# Antibody Fv variants against ribosomal protein bS20

Target, small ribosomal subunit protein bS20 from the Bacteroidota/Chlorobiota group (residues unprefixed): MANHKATKKDVRQASKRREANRYYGKTTRNAIRDQKALTDEAAYDEKLPLTISMIDKLAKRGVIHKNKAANLKSKLARKTSLKTA

Starting Fv (heavy chain H: and light chain L:, each numbered sequentially): VH: EVQLLESGGGLVQPGGSLRLSCAASGFNIDDYSMSWVRQAPGKGLEWVSSIRSGDGSIYYADSVKGRFTISRDNSKNTLYLQMNSLRAEDTAVYYCARHFHLTGGSGPAMGVWGQGTTVTVSS VL: QAVLTQPASLSASPGASASLTCTLRSGNKGVMMVIYWYQQKPGSPPQYLLRYLSDSIKQQGSGVPSRFSGSKDASANAGILLISGLQSEDEADYYCMIIQGGARVFGGGTKLTVL

Structure prediction before any mutation:
Amino acid sequence: MANHKATKKDVRQASKRREANRYYGKTTRNAIRDQKALTDEAAYDEKLPLTISMIDKLAKRGVIHKNKAANLKSKLARKTSLKTA
Amino acid sequence: EVQLLESGGGLVQPGGSLRLSCAASGFNIDDYSMSWVRQAPGKGLEWVSSIRSGDGSIYYADSVKGRFTISRDNSKNTLYLQMNSLRAEDTAVYYCARHFHLTGGSGPAMGVWGQGTTVTVSS
Amino acid sequence: QAVLTQPASLSASPGASASLTCTLRSGNKGVMMVIYWYQQKPGSPPQYLLRYLSDSIKQQGSGVPSRFSGSKDASANAGILLISGLQSEDEADYYCMIIQGGARVFGGGTKLTVL
């Protein structure tokens, strides 16, 4: 084996980490969906930093690639852009 | 041309009432969130109240809650601020402002402002 | 304690740059806030300039020159309005604003003088 054999404790801890990452992934996808559904721009801008932070943490944990995180943030930022009258 | 024209300001005694009007032209007032912002003489800007497009949710600054009422009349394309129990600290120029519109929602920034109407609360 | 604190005045020379600060009180993280900036010239109502959360999430107001830009100083818990290439028409009062629970909160404003 290229690394040490997993112990019974190591297998249990890896399973807990995988379950936690799945939970954070689902929670972040729900937050993005909820963010996109906001029609009040004041509420949108107030909540946006929290949603961005969740996306960044997902990338830091390695649950998603940094490129996917950048794309998600770009889409959310574009929705808040002001349009010329 | 988009325009906002405030009126209804004047001199009033403490404890009195005034109703400010903001006549909108060039757009339908119910399509945009709207705000009142005031500025006391020589002082900075103070947000007073907002009414959101769509569901009509209303927000007030703590300093005016229970005394001021924001409303709009879509048939007259006019925003109102009913001010009751006026105090000396309510003396200010009152601006009407239209928020920006975003696709699918209201913008939080106030992009179009009227010239203001002056309220003086004095004995 | 005021939610937003701005210096009362600032002076700078034509062609120079001015940095106008907007400091959030303790308990508010400026890096987590969208900061809005307004300009008001004497005798006129305010005008929207820009909003800023980060370099990747920002918006310039329509018709606002690119020499106006936003930034933040995280260590000072402050938003910054940067005006480069100062012109005489930039002499004005400048206000920052944030949104909390649907309420808009303005700073006290900075009078910028262009000497």

All structures and outcomes here are computed predictions, untested by experiment.

## 1. H:G104D and H:A109V

Neither original CDR-H3 residue holds a steady contact with the target. The design ranks worse than the start, which remains the incumbent. It cannot be placed reliably on bS20, so contacts do not explain the result.

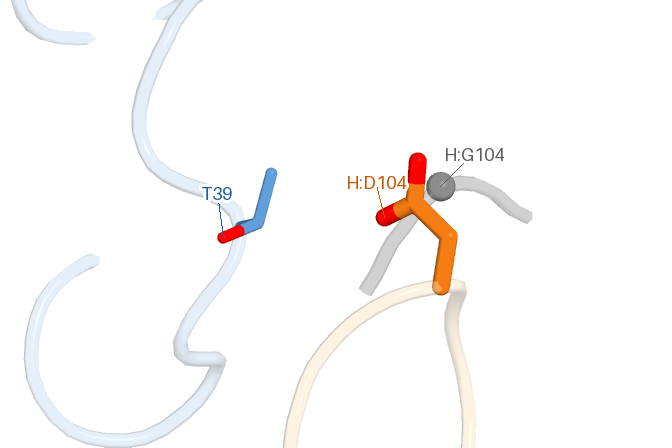
H:G104D with target Thr39, showing the old residue in gray, the new in orange and the target in blue. Dashes in these pictures mark polar contacts in a single prediction; some don't hold up in repeat predictions, and the text doesn't count them.

## 2. L:Y36A and L:G101H

L:Tyr36 in CDR-L1 hydrogen-bonds to Asp45, and the backbone of L:Gly101 in CDR-L3 to Glu46. The pair is predicted to be deleterious. No dependable binding mode emerges. Alanine cannot supply the tyrosine's bond, though histidine could also disturb its loop.

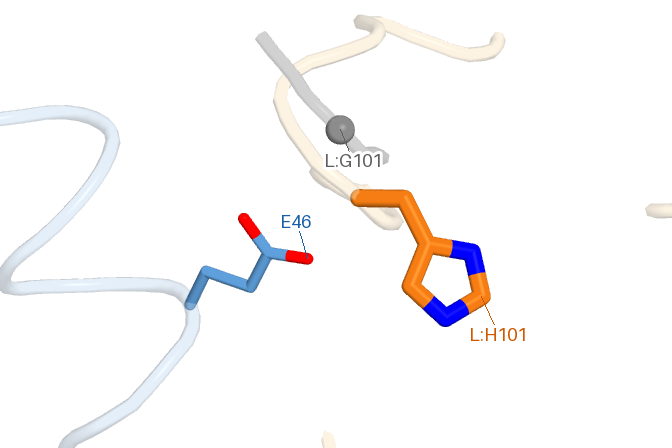
L:G101H with target Glu46.

## 3. L:M32Y

L:Met32 in CDR-L1 rests against Pro49 and Leu50 on a target helix. Tyrosine underperforms in silico. Its contacts are uncertain, but a rigid ring may fit this nonpolar patch less well than flexible methionine.

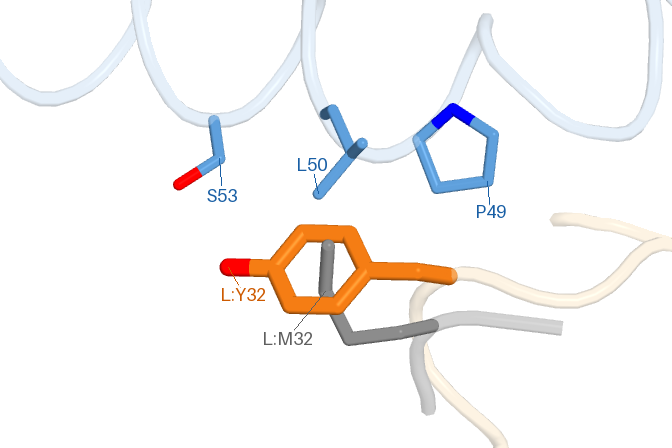
L:M32Y overlaid on the incumbent's pose, with target Pro49, Leu50 and Ser53.

## 4. L:R51Y and L:I99R

Framework residue L:Arg51 forms salt bridges with Glu41 and Asp45 and hydrogen-bonds to the Thr80 backbone, while L:Ile99 in CDR-L3 touches Ala42. This design is expected to be a weaker binder. Its placement is unresolved; losing the salt bridges or crowding Ala42 could each be responsible.

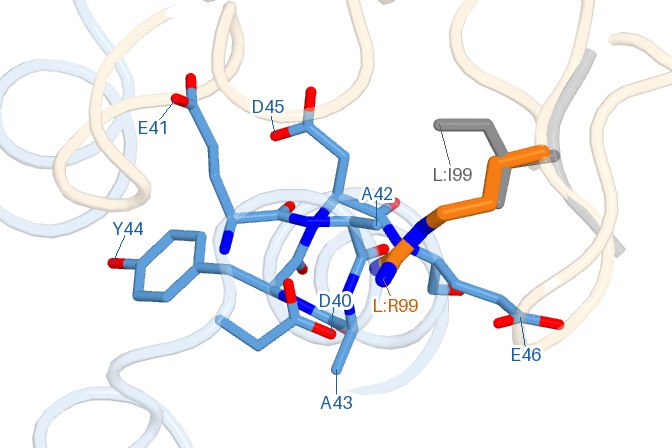
L:I99R overlaid on the incumbent's pose, with target Asp40 through Glu46.

## 5. H:G105H and L:R51H

H:Gly105 in CDR-H3 has no consistent partner, whereas L:Arg51 engages Glu41, Asp45 and Thr80. The design ranks worse and yields no trustworthy pose. Histidine, like tyrosine, lacks arginine's dependable positive charge, which may matter here, although neither design isolates L:Arg51.

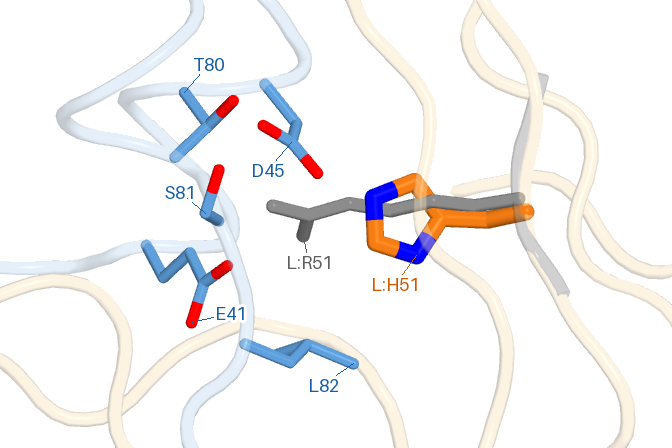
L:R51H overlaid on the incumbent's pose, with target Glu41, Asp45 and Thr80.

## 6. H:T103S and H:P108A

In CDR-H3, H:Thr103 grazes Lys83 and H:Pro108 lies against Glu41 and Ala42. The pair is predicted to be neutral and is not kept. In a shifted pose, H:Ser103 has no steady contact, H:Ala108 retains proline's partners and adds a backbone hydrogen bond to Glu41, and H:Ser106 bonds to Asp40. These gains may merely offset lost rigidity.

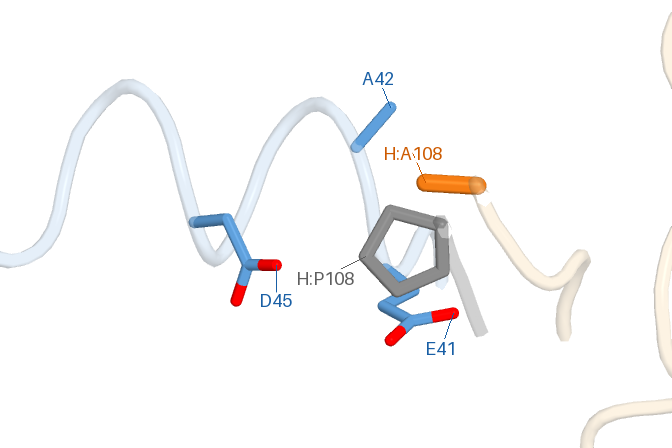
H:P108A with target Glu41, Ala42 and Asp45.

## 7. L:I99L

L:Ile99 sits against Ala42. The design ranks about level with the incumbent, which stays. Leucine makes the same contact, suggesting that either aliphatic shape serves.

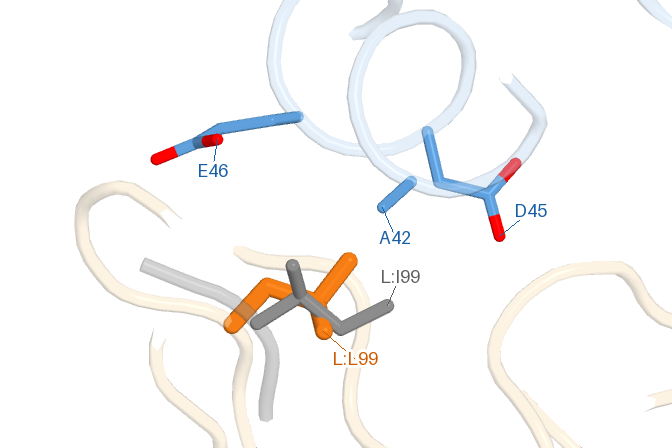
L:I99L with target Ala42, Asp45 and Glu46.

## 8. H:R98K and L:Y36F

H:Arg98 in CDR-H3 makes no lasting target contact; L:Tyr36 hydrogen-bonds to Asp45. The mutations are predicted to destabilize the complex, and the modelled pose is unreliable. Phenylalanine keeps the ring but, like alanine, lacks the hydroxyl. That points to the Asp45 bond, though both substitutions come with a second mutation.

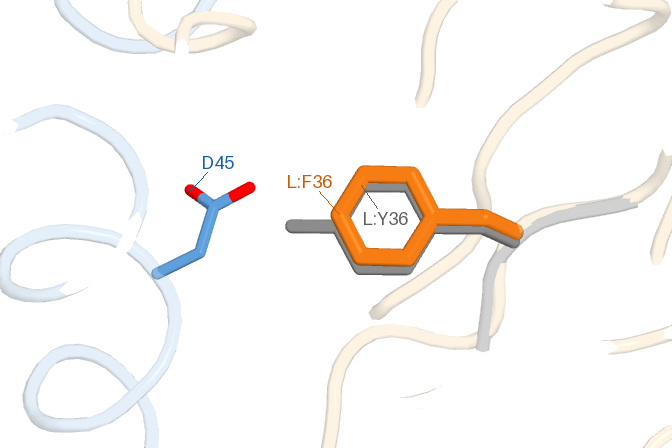
L:Y36F overlaid on the incumbent's pose, with target Asp45.

## 9. H:R52S

H:Arg52 in CDR-H2 leans on Asp40, a target loop residue, and forms a salt bridge with it. Serine outperforms it in silico by a wide margin, giving a new incumbent. The pose shifts: H:Ser52 and H:Tyr59 both hydrogen-bond to Asp40, although the like-charged H:Asp55 also comes close. A short polar side chain probably lets this loop settle better than bulky arginine allows.

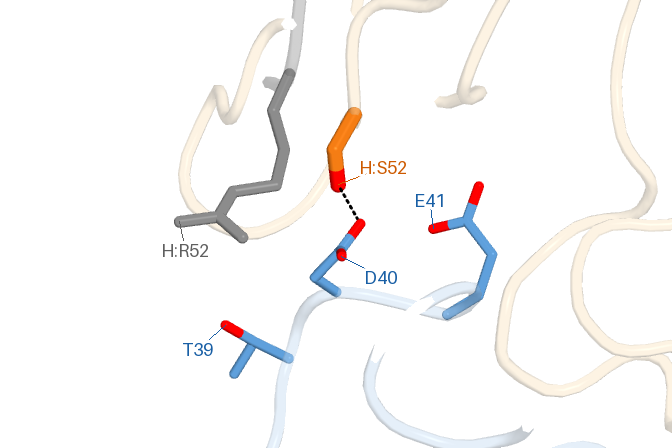
H:R52S with target Thr39, Asp40 and Glu41.

## 10. H:G54A and H:S106G

H:Gly54 in CDR-H2 only brushes Thr39, as H:Ser106 in CDR-H3 does Asp45. The pair is predicted to be beneficial and is carried forward. With another shift in pose, H:Ala54 nestles against Thr39 and Asp40, while H:Gly106 has no steady partner. The H:Gly105 backbone bonds to Ser81, L:Arg51 and L:Ile57 reach Leu82, and H:Tyr59 leaves Asp40. The added methyl, a more flexible CDR-H3 or both may explain the gain.

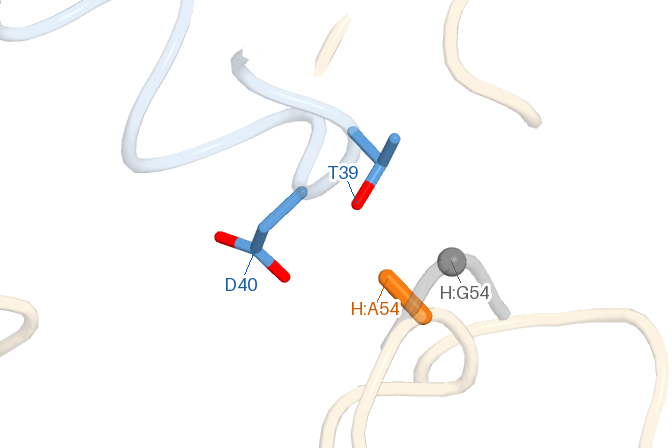
H:G54A with target Thr39 and Asp40.

## 11. H:P108G and L:V34I

H:Pro108 now contacts Glu41, Ala42 and Asp45, while L:Val34 in CDR-L1 scarcely reaches Asp45 and Pro49. The design is expected to be a stronger binder and becomes the incumbent. H:Gly108 hydrogen-bonds to Asp45, presumably through the backbone NH that proline lacks. The larger L:Ile34 fits against Asp45, Pro49 and Leu82, apparently filling a gap. Their contributions cannot be separated.

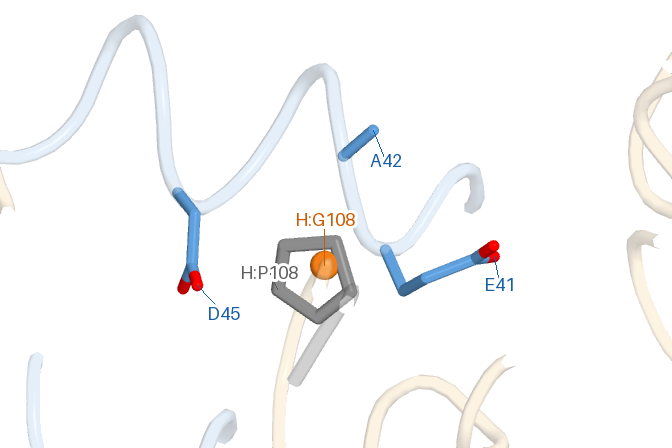
H:P108G with target Glu41, Ala42 and Asp45.

## 12. L:M33P and L:I99T

L:Met33 in CDR-L1 has no regular target contact, and L:Ile99 lies against Ala42 and Glu46. The design underperforms the incumbent in silico. L:Pro33 skims Pro49, and L:Thr99 keeps only Ala42. L:Val31 gains Pro49 and Leu50, but L:Met32 loses Ser53, and L:Ile34 and L:Arg51 lose Leu82. Proline may reshape CDR-L1, while threonine offers less nonpolar surface.

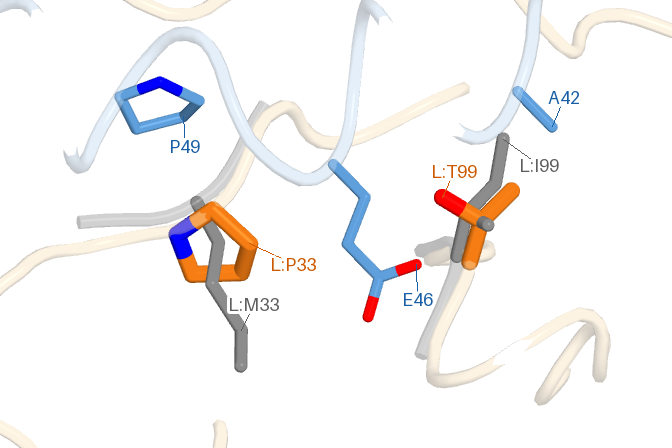
L:I99T and L:M33P with target Ala42, Glu46 and Pro49.

## 13. H:S52M and L:G101N

H:Ser52 hydrogen-bonds to Asp40, and the L:Gly101 backbone to Glu46. Together the mutations are predicted to be deleterious. L:Asn101 preserves its backbone bond, but H:Met52 only grazes Asp40, Glu41 and Ala42. H:His99 loses its packing with Glu41, and L:Ile34 with Leu82. This fits a preference for a small polar residue at H:52, although asparagine may contribute.

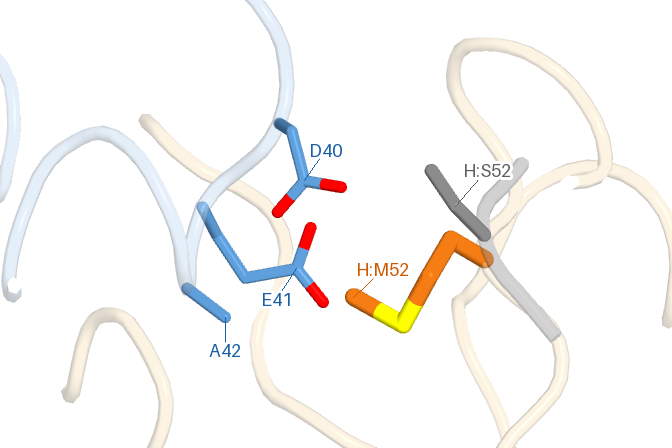
H:S52M with target Asp40, Glu41 and Ala42.

## 14. H:T103D and L:G101N

H:Thr103 lightly touches Lys79 and Ser81, while L:Gly101 bonds to Glu46. The design ranks worse. The Glu46 bond survives, and H:Asp103 brushes Lys79 without forming a salt bridge. As in design 13, H:Asp55 nears Asp40, L:Ile34 loses Leu82, and the L:Lys58 backbone bond moves from Leu82 to Lys83. The shared L:G101N may drive this rearrangement.

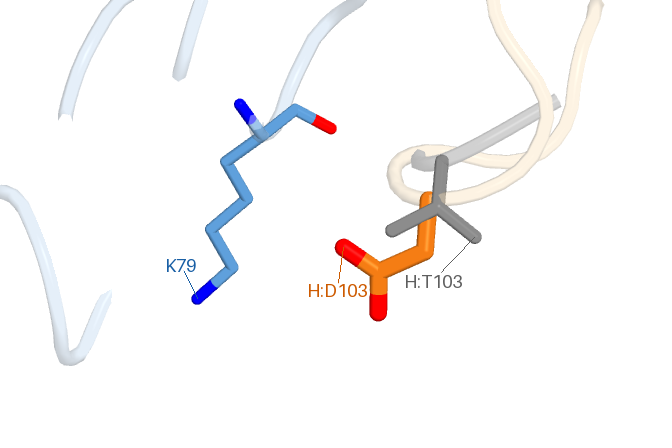
H:T103D with target Lys79.

## 15. H:A54N and H:T103D

H:Ala54 rests on Thr39 and Asp40, and H:Thr103 skims Lys79 and Ser81. The pair is predicted to destabilize the complex severely. H:Asn54 keeps both partners and adds a hydrogen bond to Thr39, while H:Asp103 stays peripheral. However, L:Ile34 and L:Lys58 lose Leu82, and L:Tyr36 loses its packing against Asp45. Extra bulk at H:54 or extra negative charge near an acidic surface may be responsible, but the contacts do not fully explain so large a drop.

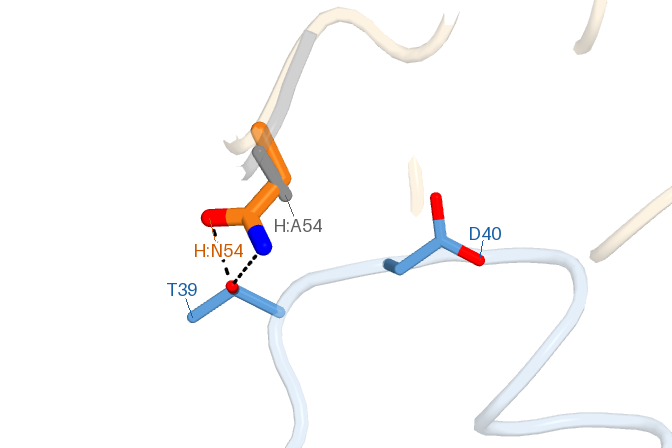
H:A54N with target Thr39 and Asp40.

## What the predictions favor

Design 11 is the best overall and ranks far better than the start. It carries H:R52S, H:G54A, H:S106G, H:P108G and L:V34I.

Its sequence: VH: EVQLLESGGGLVQPGGSLRLSCAASGFNIDDYSMSWVRQAPGKGLEWVSSISSADGSIYYADSVKGRFTISRDNSKNTLYLQMNSLRAEDTAVYYCARHFHLTGGGGGAMGVWGQGTTVTVSS VL: QAVLTQPASLSASPGASASLTCTLRSGNKGVMMIIYWYQQKPGSPPQYLLRYLSDSIKQQGSGVPSRFSGSKDASANAGILLISGLQSEDEADYYCMIIQGGARVFGGGTKLTVL

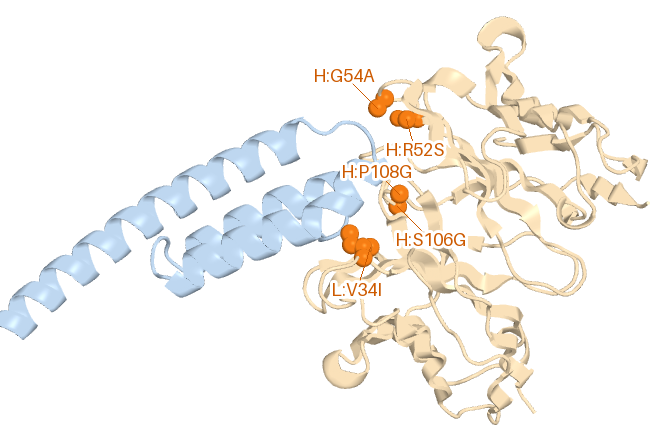
The final complex, with the target pale blue, the binder pale orange and side chains that differ from the start as orange spheres.

In this confidently modelled interface, the target's acidic stretch calls for hydrogen-bond donors and a well-placed positive charge. Asp40 pairs with H:Ser52, and Glu41 with H:Ser33 and H:His99. Asp45 takes L:Tyr36, L:Arg51 and the H:Gly108 backbone, and Glu46 the backbones of L:Gly101 and L:Gly102. Around Ala42, Pro49, Ile52 and Leu82, the predictions favor nonaromatic hydrophobic side chains: L:Met32, L:Ile34, L:Leu53, L:Ile57 and isoleucine or leucine at L:99.

The clearest preference is for small, polar serine at H:52, even at the cost of a salt bridge. Paired mutations also support alanine at H:54 and glycine at H:106, H:108 and L:101. The predictions disfavor tyrosine at L:32 and, less certainly, aspartate at H:103, replacing L:Tyr36 or L:Arg51, and changes that pull the light chain away from Leu82.